# Mutations in a minibinder against a dipteran sulfurtransferase

The binder covered a largely nonpolar helical face of a sulfurtransferase from Diptera, the loops on either side of that helix, and a neighboring patch formed by residues from later in the chain.

Target sequence: MKRVYHTSTLLSIVGRRLLQAQQQQAPHNRVTKSISYALRSLAKMATYEEIKDVPNHPEVYLIDVRNKDELASTGAIPASINIPLPELEAAFKMPDNDFKTNFNRPKPTEETVLIFSCLKGGRAQKAADMAVEKGFKNAKPYPGSWTEWAQKEGL

Starting binder, 87 residues: SMSREELLAELKEIEEDMKELKAFIKKRKKEPGSKELEEIYKELKKILKKLQRKARSGNYDEGDVNRFLKAAAKLLHKVQKVIFKED

Predicted starting complex, target first:
């Protein structure tokens, strides 16, 4: 584990590639591709309106990466499932039947739309980045997360 | 390093991707930080257009490309910080 991976915000896939380019350690064409990737990733983020519509799209996985006690304290966004961030990698690696038993949903595929939520967005970004690293092509964060949801729902 | 034609192609792709970022910023115009995001978008567009002009004229060097990449990376990092709060 070298300096490429040492801060949570700066160690995201996008942030690491941009930082490497700033230090001139990567070829320019890889850096321009990383800029394009960063722009597309930022533009894909889930909005409140998309989250509100999730119950009408059972194929979409809305994953709350907060710890269980946080959800017990606030409640959960409708149709979400809870996989705390520390457990997320193991959840993606477990056998399909174990996932269905633990979460009452089929294990997602690489094509499944995954939307991650947390309290304020930071953990959701980390979760989405990890999912992309694991091959999930349609993973994205809900940046407003519970804080925005509660505000817009009047909770 | 990239050829001039490769650079122009990559900058064109970045320009197209910026249209989607602009649309995203518009959708959240009433949210906190939207003014900062608009300012960042304008600066990113400005540095992109500057490098495009130099590349089209052939009047550029590796320093120009490096300055663009460094500035763009810094601006995109600021976008992430405006949108996401650590929790």

All structures and outcomes were computed rather than measured, with each effect inferred by comparing predicted interfaces. Each variant was made from the best design so far, called the reference, and its mutations were carried forward only where stated.

## Leu69Thr + Glu86Thr

For binding to the target, Leu69Thr + Glu86Thr was predicted to be detrimental. Leu69, in the binder's third helix, had rested against target His28 and Val31, while loop residue Glu86 only grazed target Lys120. The variant could not be placed reliably. Lost nonpolar contact at position 69 was a plausible cause, although neither mutation was isolated.

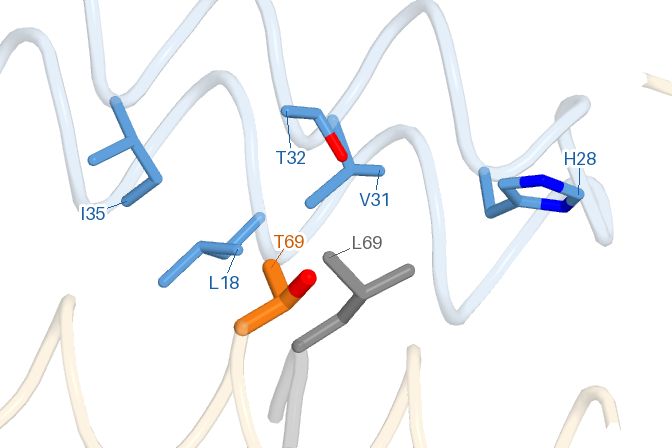
Leu69Thr near target His28, Val31 and Ile35, with the old side chain in gray, the new one in orange and target residues in blue. Throughout, dashed lines are the polar contacts of just the one model drawn; only those that persist from model to model count as bonds in the text.

## Asp17Gln + Lys85Ser

Asp17Gln + Lys85Ser was strongly unfavorable for predicted binding. Asp17, in the binder's first helix, had formed a hydrogen bond with target Ser36 and a salt bridge with target Arg40. Binder loop residue Lys85 had bonded backbone to backbone with target Gly122. No dependable complex emerged to show which contacts survived.

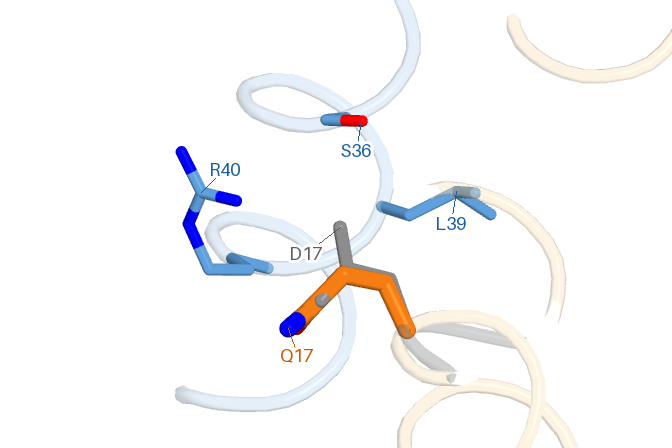
Asp17Gln overlaid on the reference pose, beside target Ser36, Leu39 and Arg40.

## Glu31Gln + Ala73Pro

Introducing Glu31Gln + Ala73Pro was predicted to improve binding, and both mutations were carried forward. Binder loop residue Glu31 had paired with target Lys152 but lay near the like charge of target Glu148. Uncharged Gln31 hydrogen-bonded to Glu148 and still touched Lys152, probably relieving repulsion. In the third helix, Ala73 had brushed target Leu18, whereas Pro73 and its neighbor Ala72 lay against target Ile35. Either mutation could have supplied the gain.

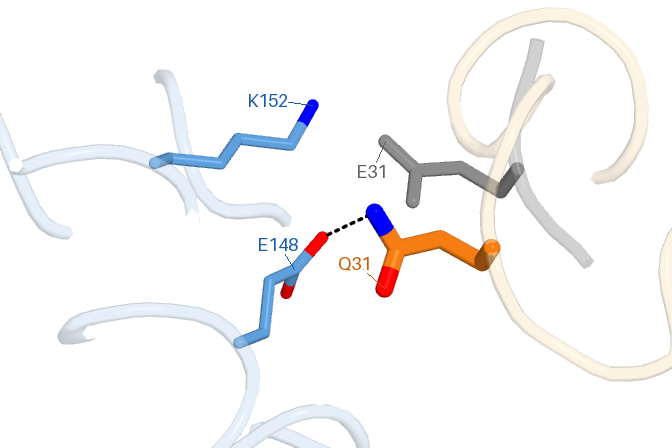
Glu31Gln beside target Glu148 and Lys152.

## Asp17Gln

In terms of predicted binding, Asp17Gln alone was a step backward from the reference. Gln17 stayed against target Leu39 and Arg40, but the hydrogen bond to Ser36 and the salt bridge to Arg40 disappeared. Binder Glu13 also lost its salt bridge to target Lys33. Glutamine apparently gave up polar contacts without offering anything in return.

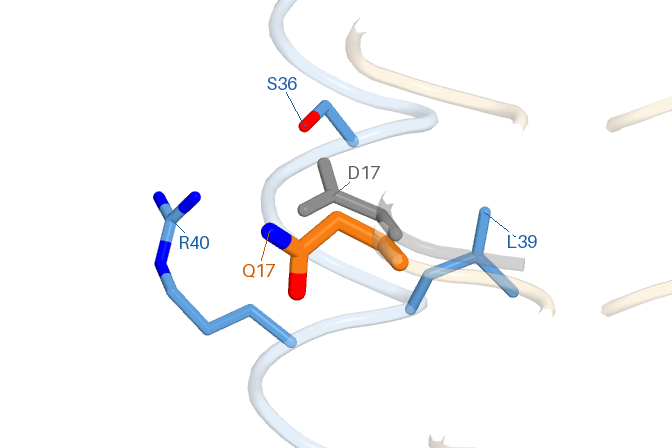
Asp17Gln beside target Ser36, Leu39 and Arg40.

## Glu62Met + Phe84Leu

As modelled, Glu62Met + Phe84Leu made little difference to binding. Both sites lay in the third helix. Met62 touched target His28 without the glutamate's hydrogen bond. Leu84 retained contact with target Met45, Gln125 and Pro143 but not Pro141, suggesting that a smaller hydrophobic side chain could serve this patch.

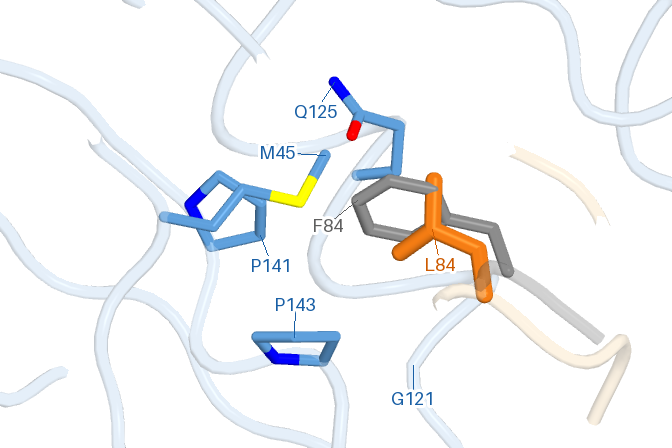
Phe84Leu among target Met45, Gln125, Pro141 and Pro143.

## Phe68Leu + Glu86Tyr

For binding to the target, Phe68Leu + Glu86Tyr was computed to be severely detrimental. Phe68, in the third helix, had only skimmed target Ile35, as binder Glu86 had target Leu10. The variant had no trustworthy binding mode, and these marginal contacts did not explain so large a loss.

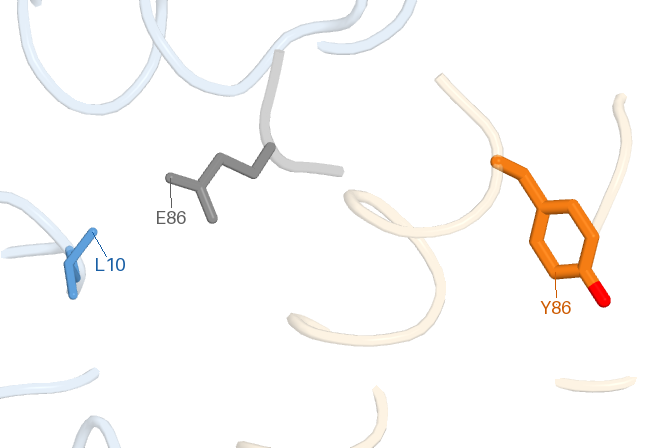
Glu86Tyr overlaid on the reference pose, near target Leu10.

## Ile14Val + Val79Phe

Ile14Val + Val79Phe was favorable for predicted binding, and the variant became the reference. In the first helix, the shorter Val14 kept contact with target Thr32 but not Ile35. In the third, Phe79 presented a larger nonpolar surface to target Leu42, which valine had also touched. The binder shifted, bringing its Glu10 against target Rn30 and the backbone of target Val31. The contributions of the two mutations could not be separated.

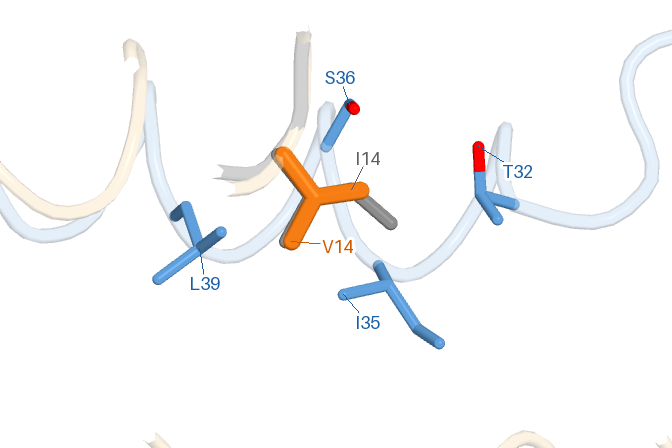
Ile14Val near target Thr32 and Ile35, with the previous binder overlaid on the new pose.

## Glu10Phe

With Glu10Phe introduced, binding was expected to stay about the same. Glu10, in the first helix, had hydrogen-bonded to target Val31 and Thr32, whereas Phe10 leaned on target Thr32 and Ile35. The pose moved, and binder Glu62 and Asn66 gained hydrogen bonds to target His28. The new contacts may have offset those lost.

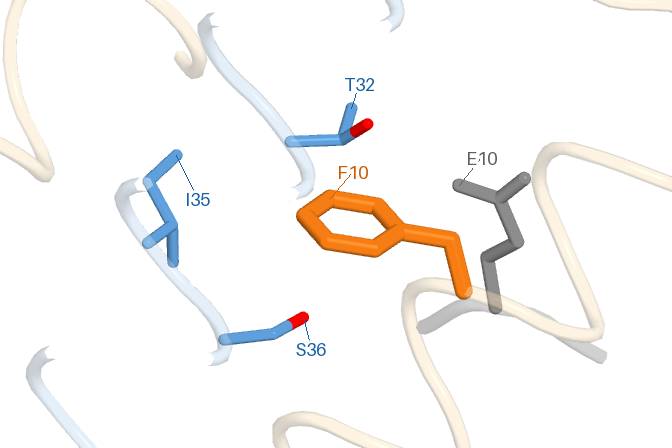
Glu10Phe near target Thr32, Ile35 and Ser36, with the previous binder overlaid on the new pose.

## Glu10Arg + Val14Gly

In terms of modelled binding, Glu10Arg + Val14Gly was a large step backward. Both original residues had contacted target Thr32, and no credible pose was found without them. Arginine may have been repelled by target Arg30, while glycine removed a nonpolar side chain and may have loosened the first helix.

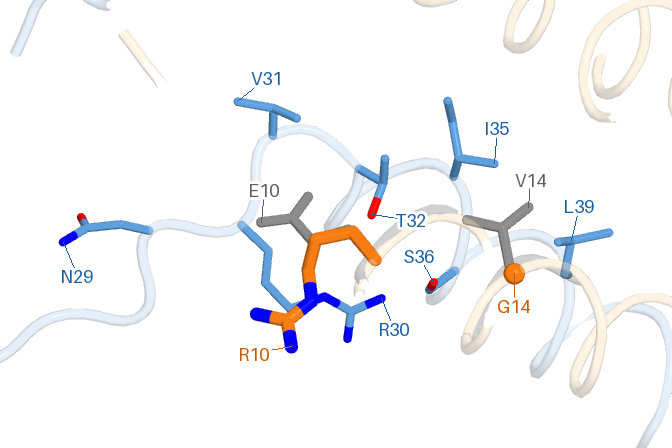
Glu10Arg + Val14Gly overlaid on the reference pose, near target Arg30, Val31, Thr32 and Ile35.

## Ser3Ile + Asn59His

Judging by the prediction, Ser3Ile + Asn59His was inconsequential for binding. Neither loop position held a stable target contact before or after. The pose nevertheless shifted, with binder Glu10 moving from target Arg30 toward Asn29, and binder Glu13 pairing with target Arg40.

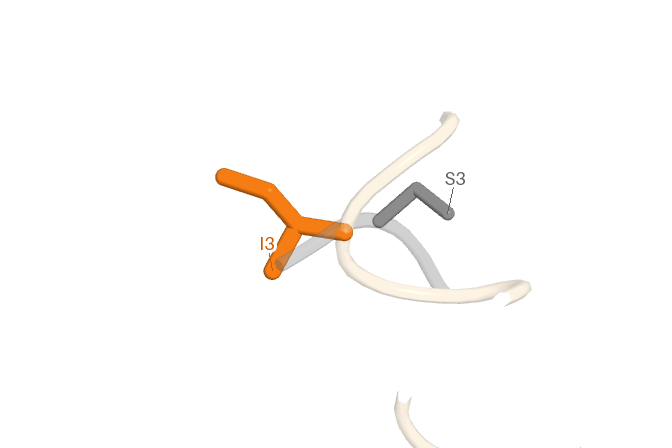
Ser3Ile with the previous binder overlaid on the new pose and no target residue close enough to draw.

## Ser1Met + Phe84Tyr

For binding to the target, Ser1Met + Phe84Tyr was predicted to be highly detrimental. The binder's terminal Ser1 had made no lasting contact, whereas Phe84 had nestled among target Met45, Gly121, Gln125, Pro141 and Pro143. The variant's placement was uncertain. This patch may have had no room or partner for the tyrosine hydroxyl, although that mutation was not tested alone.

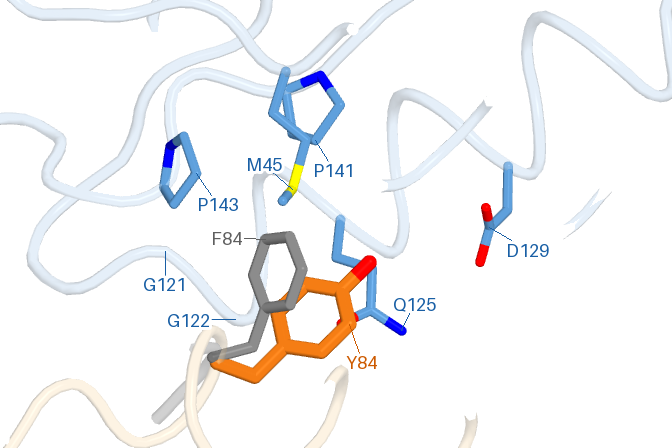
Phe84Tyr overlaid on the reference pose, among target Met45, Gly121, Gln125, Pro141 and Pro143.

## Tyr60Arg

Tyr60Arg was neutral for predicted binding. Neither side chain at this loop position engaged the target consistently. A hydrogen bond appeared between binder Gln80 and target Ser12, without evident benefit.

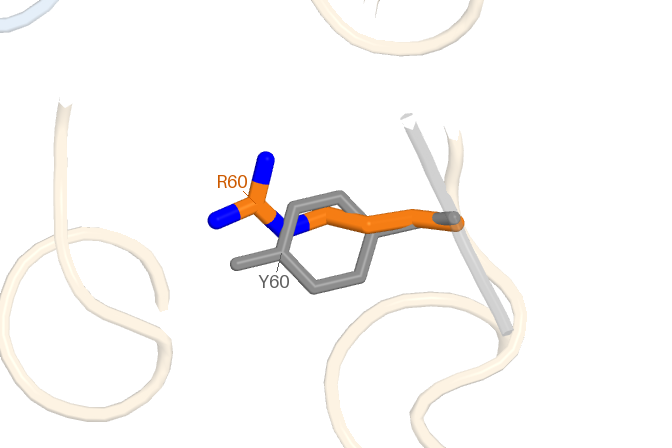
Tyr60Arg with the previous binder overlaid on the new pose and no target residue within drawing range.

## Glu20Gly

Introducing Glu20Gly was predicted to strengthen binding, and the mutation was retained. This first-helix position only grazed target Ala43 before and after, so local contacts did not explain the gain. Elsewhere, binder Glu13 switched its salt bridge from target Arg30 to Arg40, and binder Met2 moved from target Val31 to His28 and Asn29.

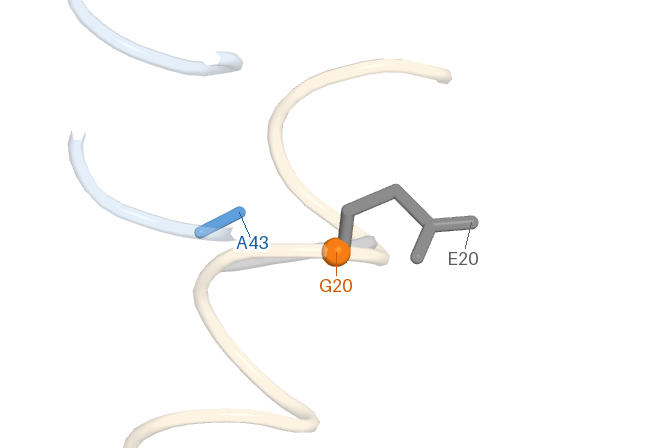
Glu20Gly near target Ala43, with the previous binder overlaid on the new pose.

## Lys85Pro

In terms of computed binding, Lys85Pro was neither a gain nor a loss. Lys85 had lightly touched target Lys120 and Gly122, while proline made no persistent contact. Binder Asp87 lost hydrogen bonds to the backbone of target Leu119 and Lys120, perhaps balanced by a new salt bridge between binder Arg28 and target Glu148.

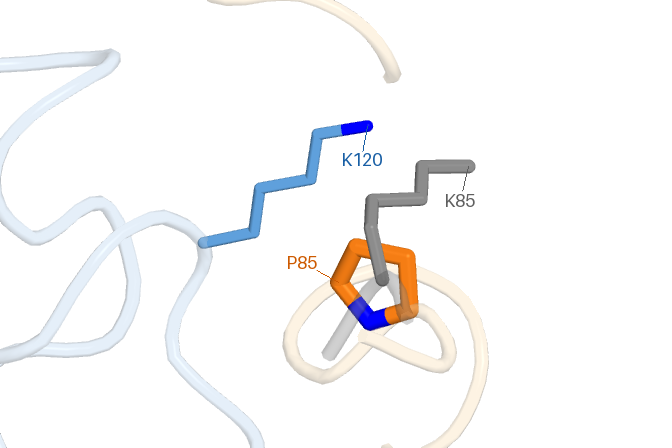
Lys85Pro near target Lys120.

## Phe24Ala + Glu86Pro

As modelled, Phe24Ala + Glu86Pro was a loss for binding. Phe24, in the first helix, had lain against target Met45 and Thr47, whereas alanine scarcely reached target Leu42, Ala43 and Met45. Binder position 86 remained in glancing contact with target Lys120. Reduced contact at position 24 was the likelier cause, but proline could have contributed.

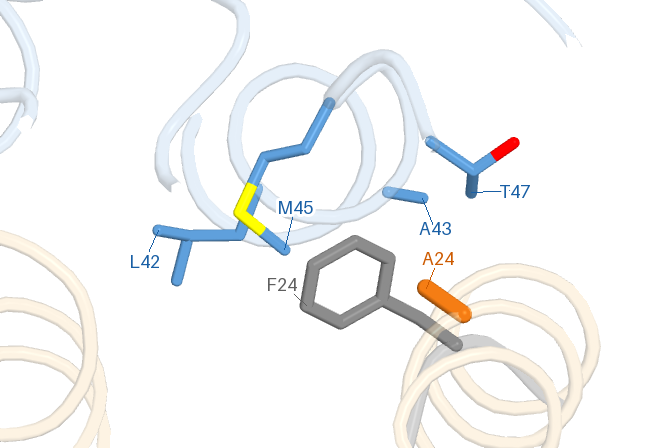
Phe24Ala near target Leu42, Ala43, Met45 and Thr47.

## Leu21Asn + Glu86Gln

Leu21Asn + Glu86Gln was markedly unfavorable for predicted binding. Leu21, in the first helix, had met target Leu39 and Leu42, while Glu86 only brushed target Lys120. No reliable complex was obtained. Polar asparagine probably suited the two leucines poorly, though its effect was not isolated.

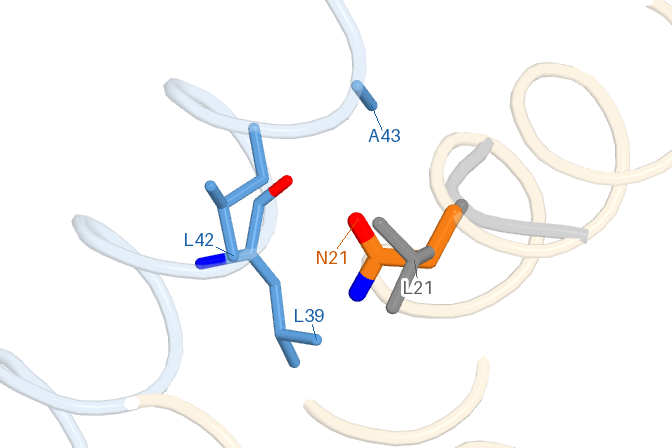
Leu21Asn overlaid on the reference pose, beside target Leu39, Leu42 and Ala43.

## Asp17Leu + Phe24Gln

With Asp17Leu + Phe24Gln introduced, binding was expected to improve, and both mutations were kept. Leu17 lacked the aspartate's polar bonds but remained against target Ser36, Leu39 and Arg40, plausibly extending the hydrophobic interface. Gln24 exchanged the ring's contacts with target Met45 and Thr47 for hydrogen bonds to the backbone of target Ala43 and Met45. Neither mutation could be credited alone.

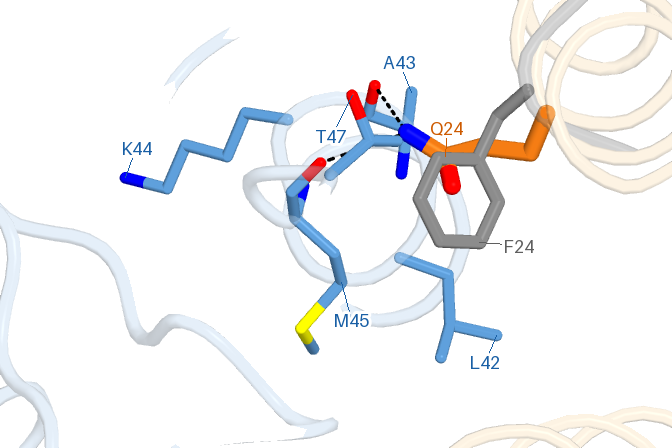
Phe24Gln beside target Ala43, Lys44, Met45 and Thr47.

## The final design

The best design combined Ile14Val + Asp17Leu + Glu20Gly + Phe24Gln + Glu31Gln + Ala73Pro + Val79Phe. Its interface was modelled with confidence, and its predicted binding was far better than that of the starting binder.

Final sequence: SMSREELLAELKEVEELMKGLKAQIKKRKKQPGSKELEEIYKELKKILKKLQRKARSGNYDEGDVNRFLKAAPKLLHKFQKVIFKED

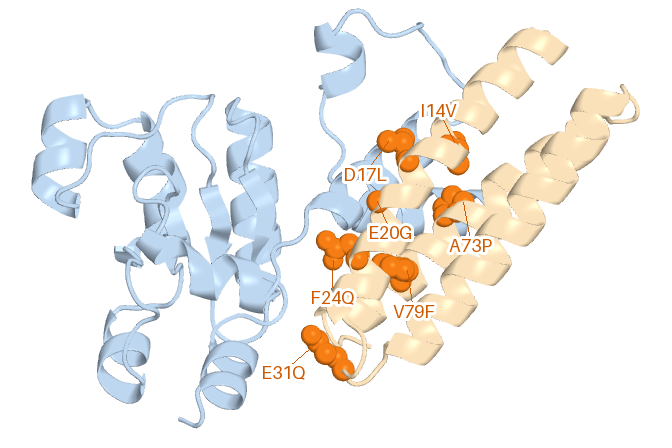
The final complex, with the target in pale blue, the binder in pale orange and side chains that differ from the start as orange spheres.

## What the predictions favored

The predictions favored a hydrophobic binder face along target Ile35, Leu39 and Leu42, supplied mainly by binder Val14, Leu17, Met18, Leu21, Pro73, Leu76 and Phe79. Binder Leu69 covered target Val31, and binder Phe84 occupied the patch around target Met45 and Pro143, where leucine also appeared acceptable.

Polar side chains suited the edges. Binder Glu13 paired with target arginines, Gln24 reached the target backbone, and uncharged Gln31 avoided a like charge near target Glu148. Binder position 10 accepted glutamate or phenylalanine, and position 17 accommodated aspartate or leucine. Glycine was favored at position 20 for unclear reasons.

The clearest mutation to avoid was Asp17Gln. Paired mutations also argued, less conclusively, against polar residues at binder positions 21 and 69, arginine at 10, glycine at 14, alanine at 24, leucine at 68 and tyrosine at 84. Every variant that replaced binder Glu86 had weaker predicted binding, but each carried another mutation, so retaining it was a precaution rather than a demonstrated requirement.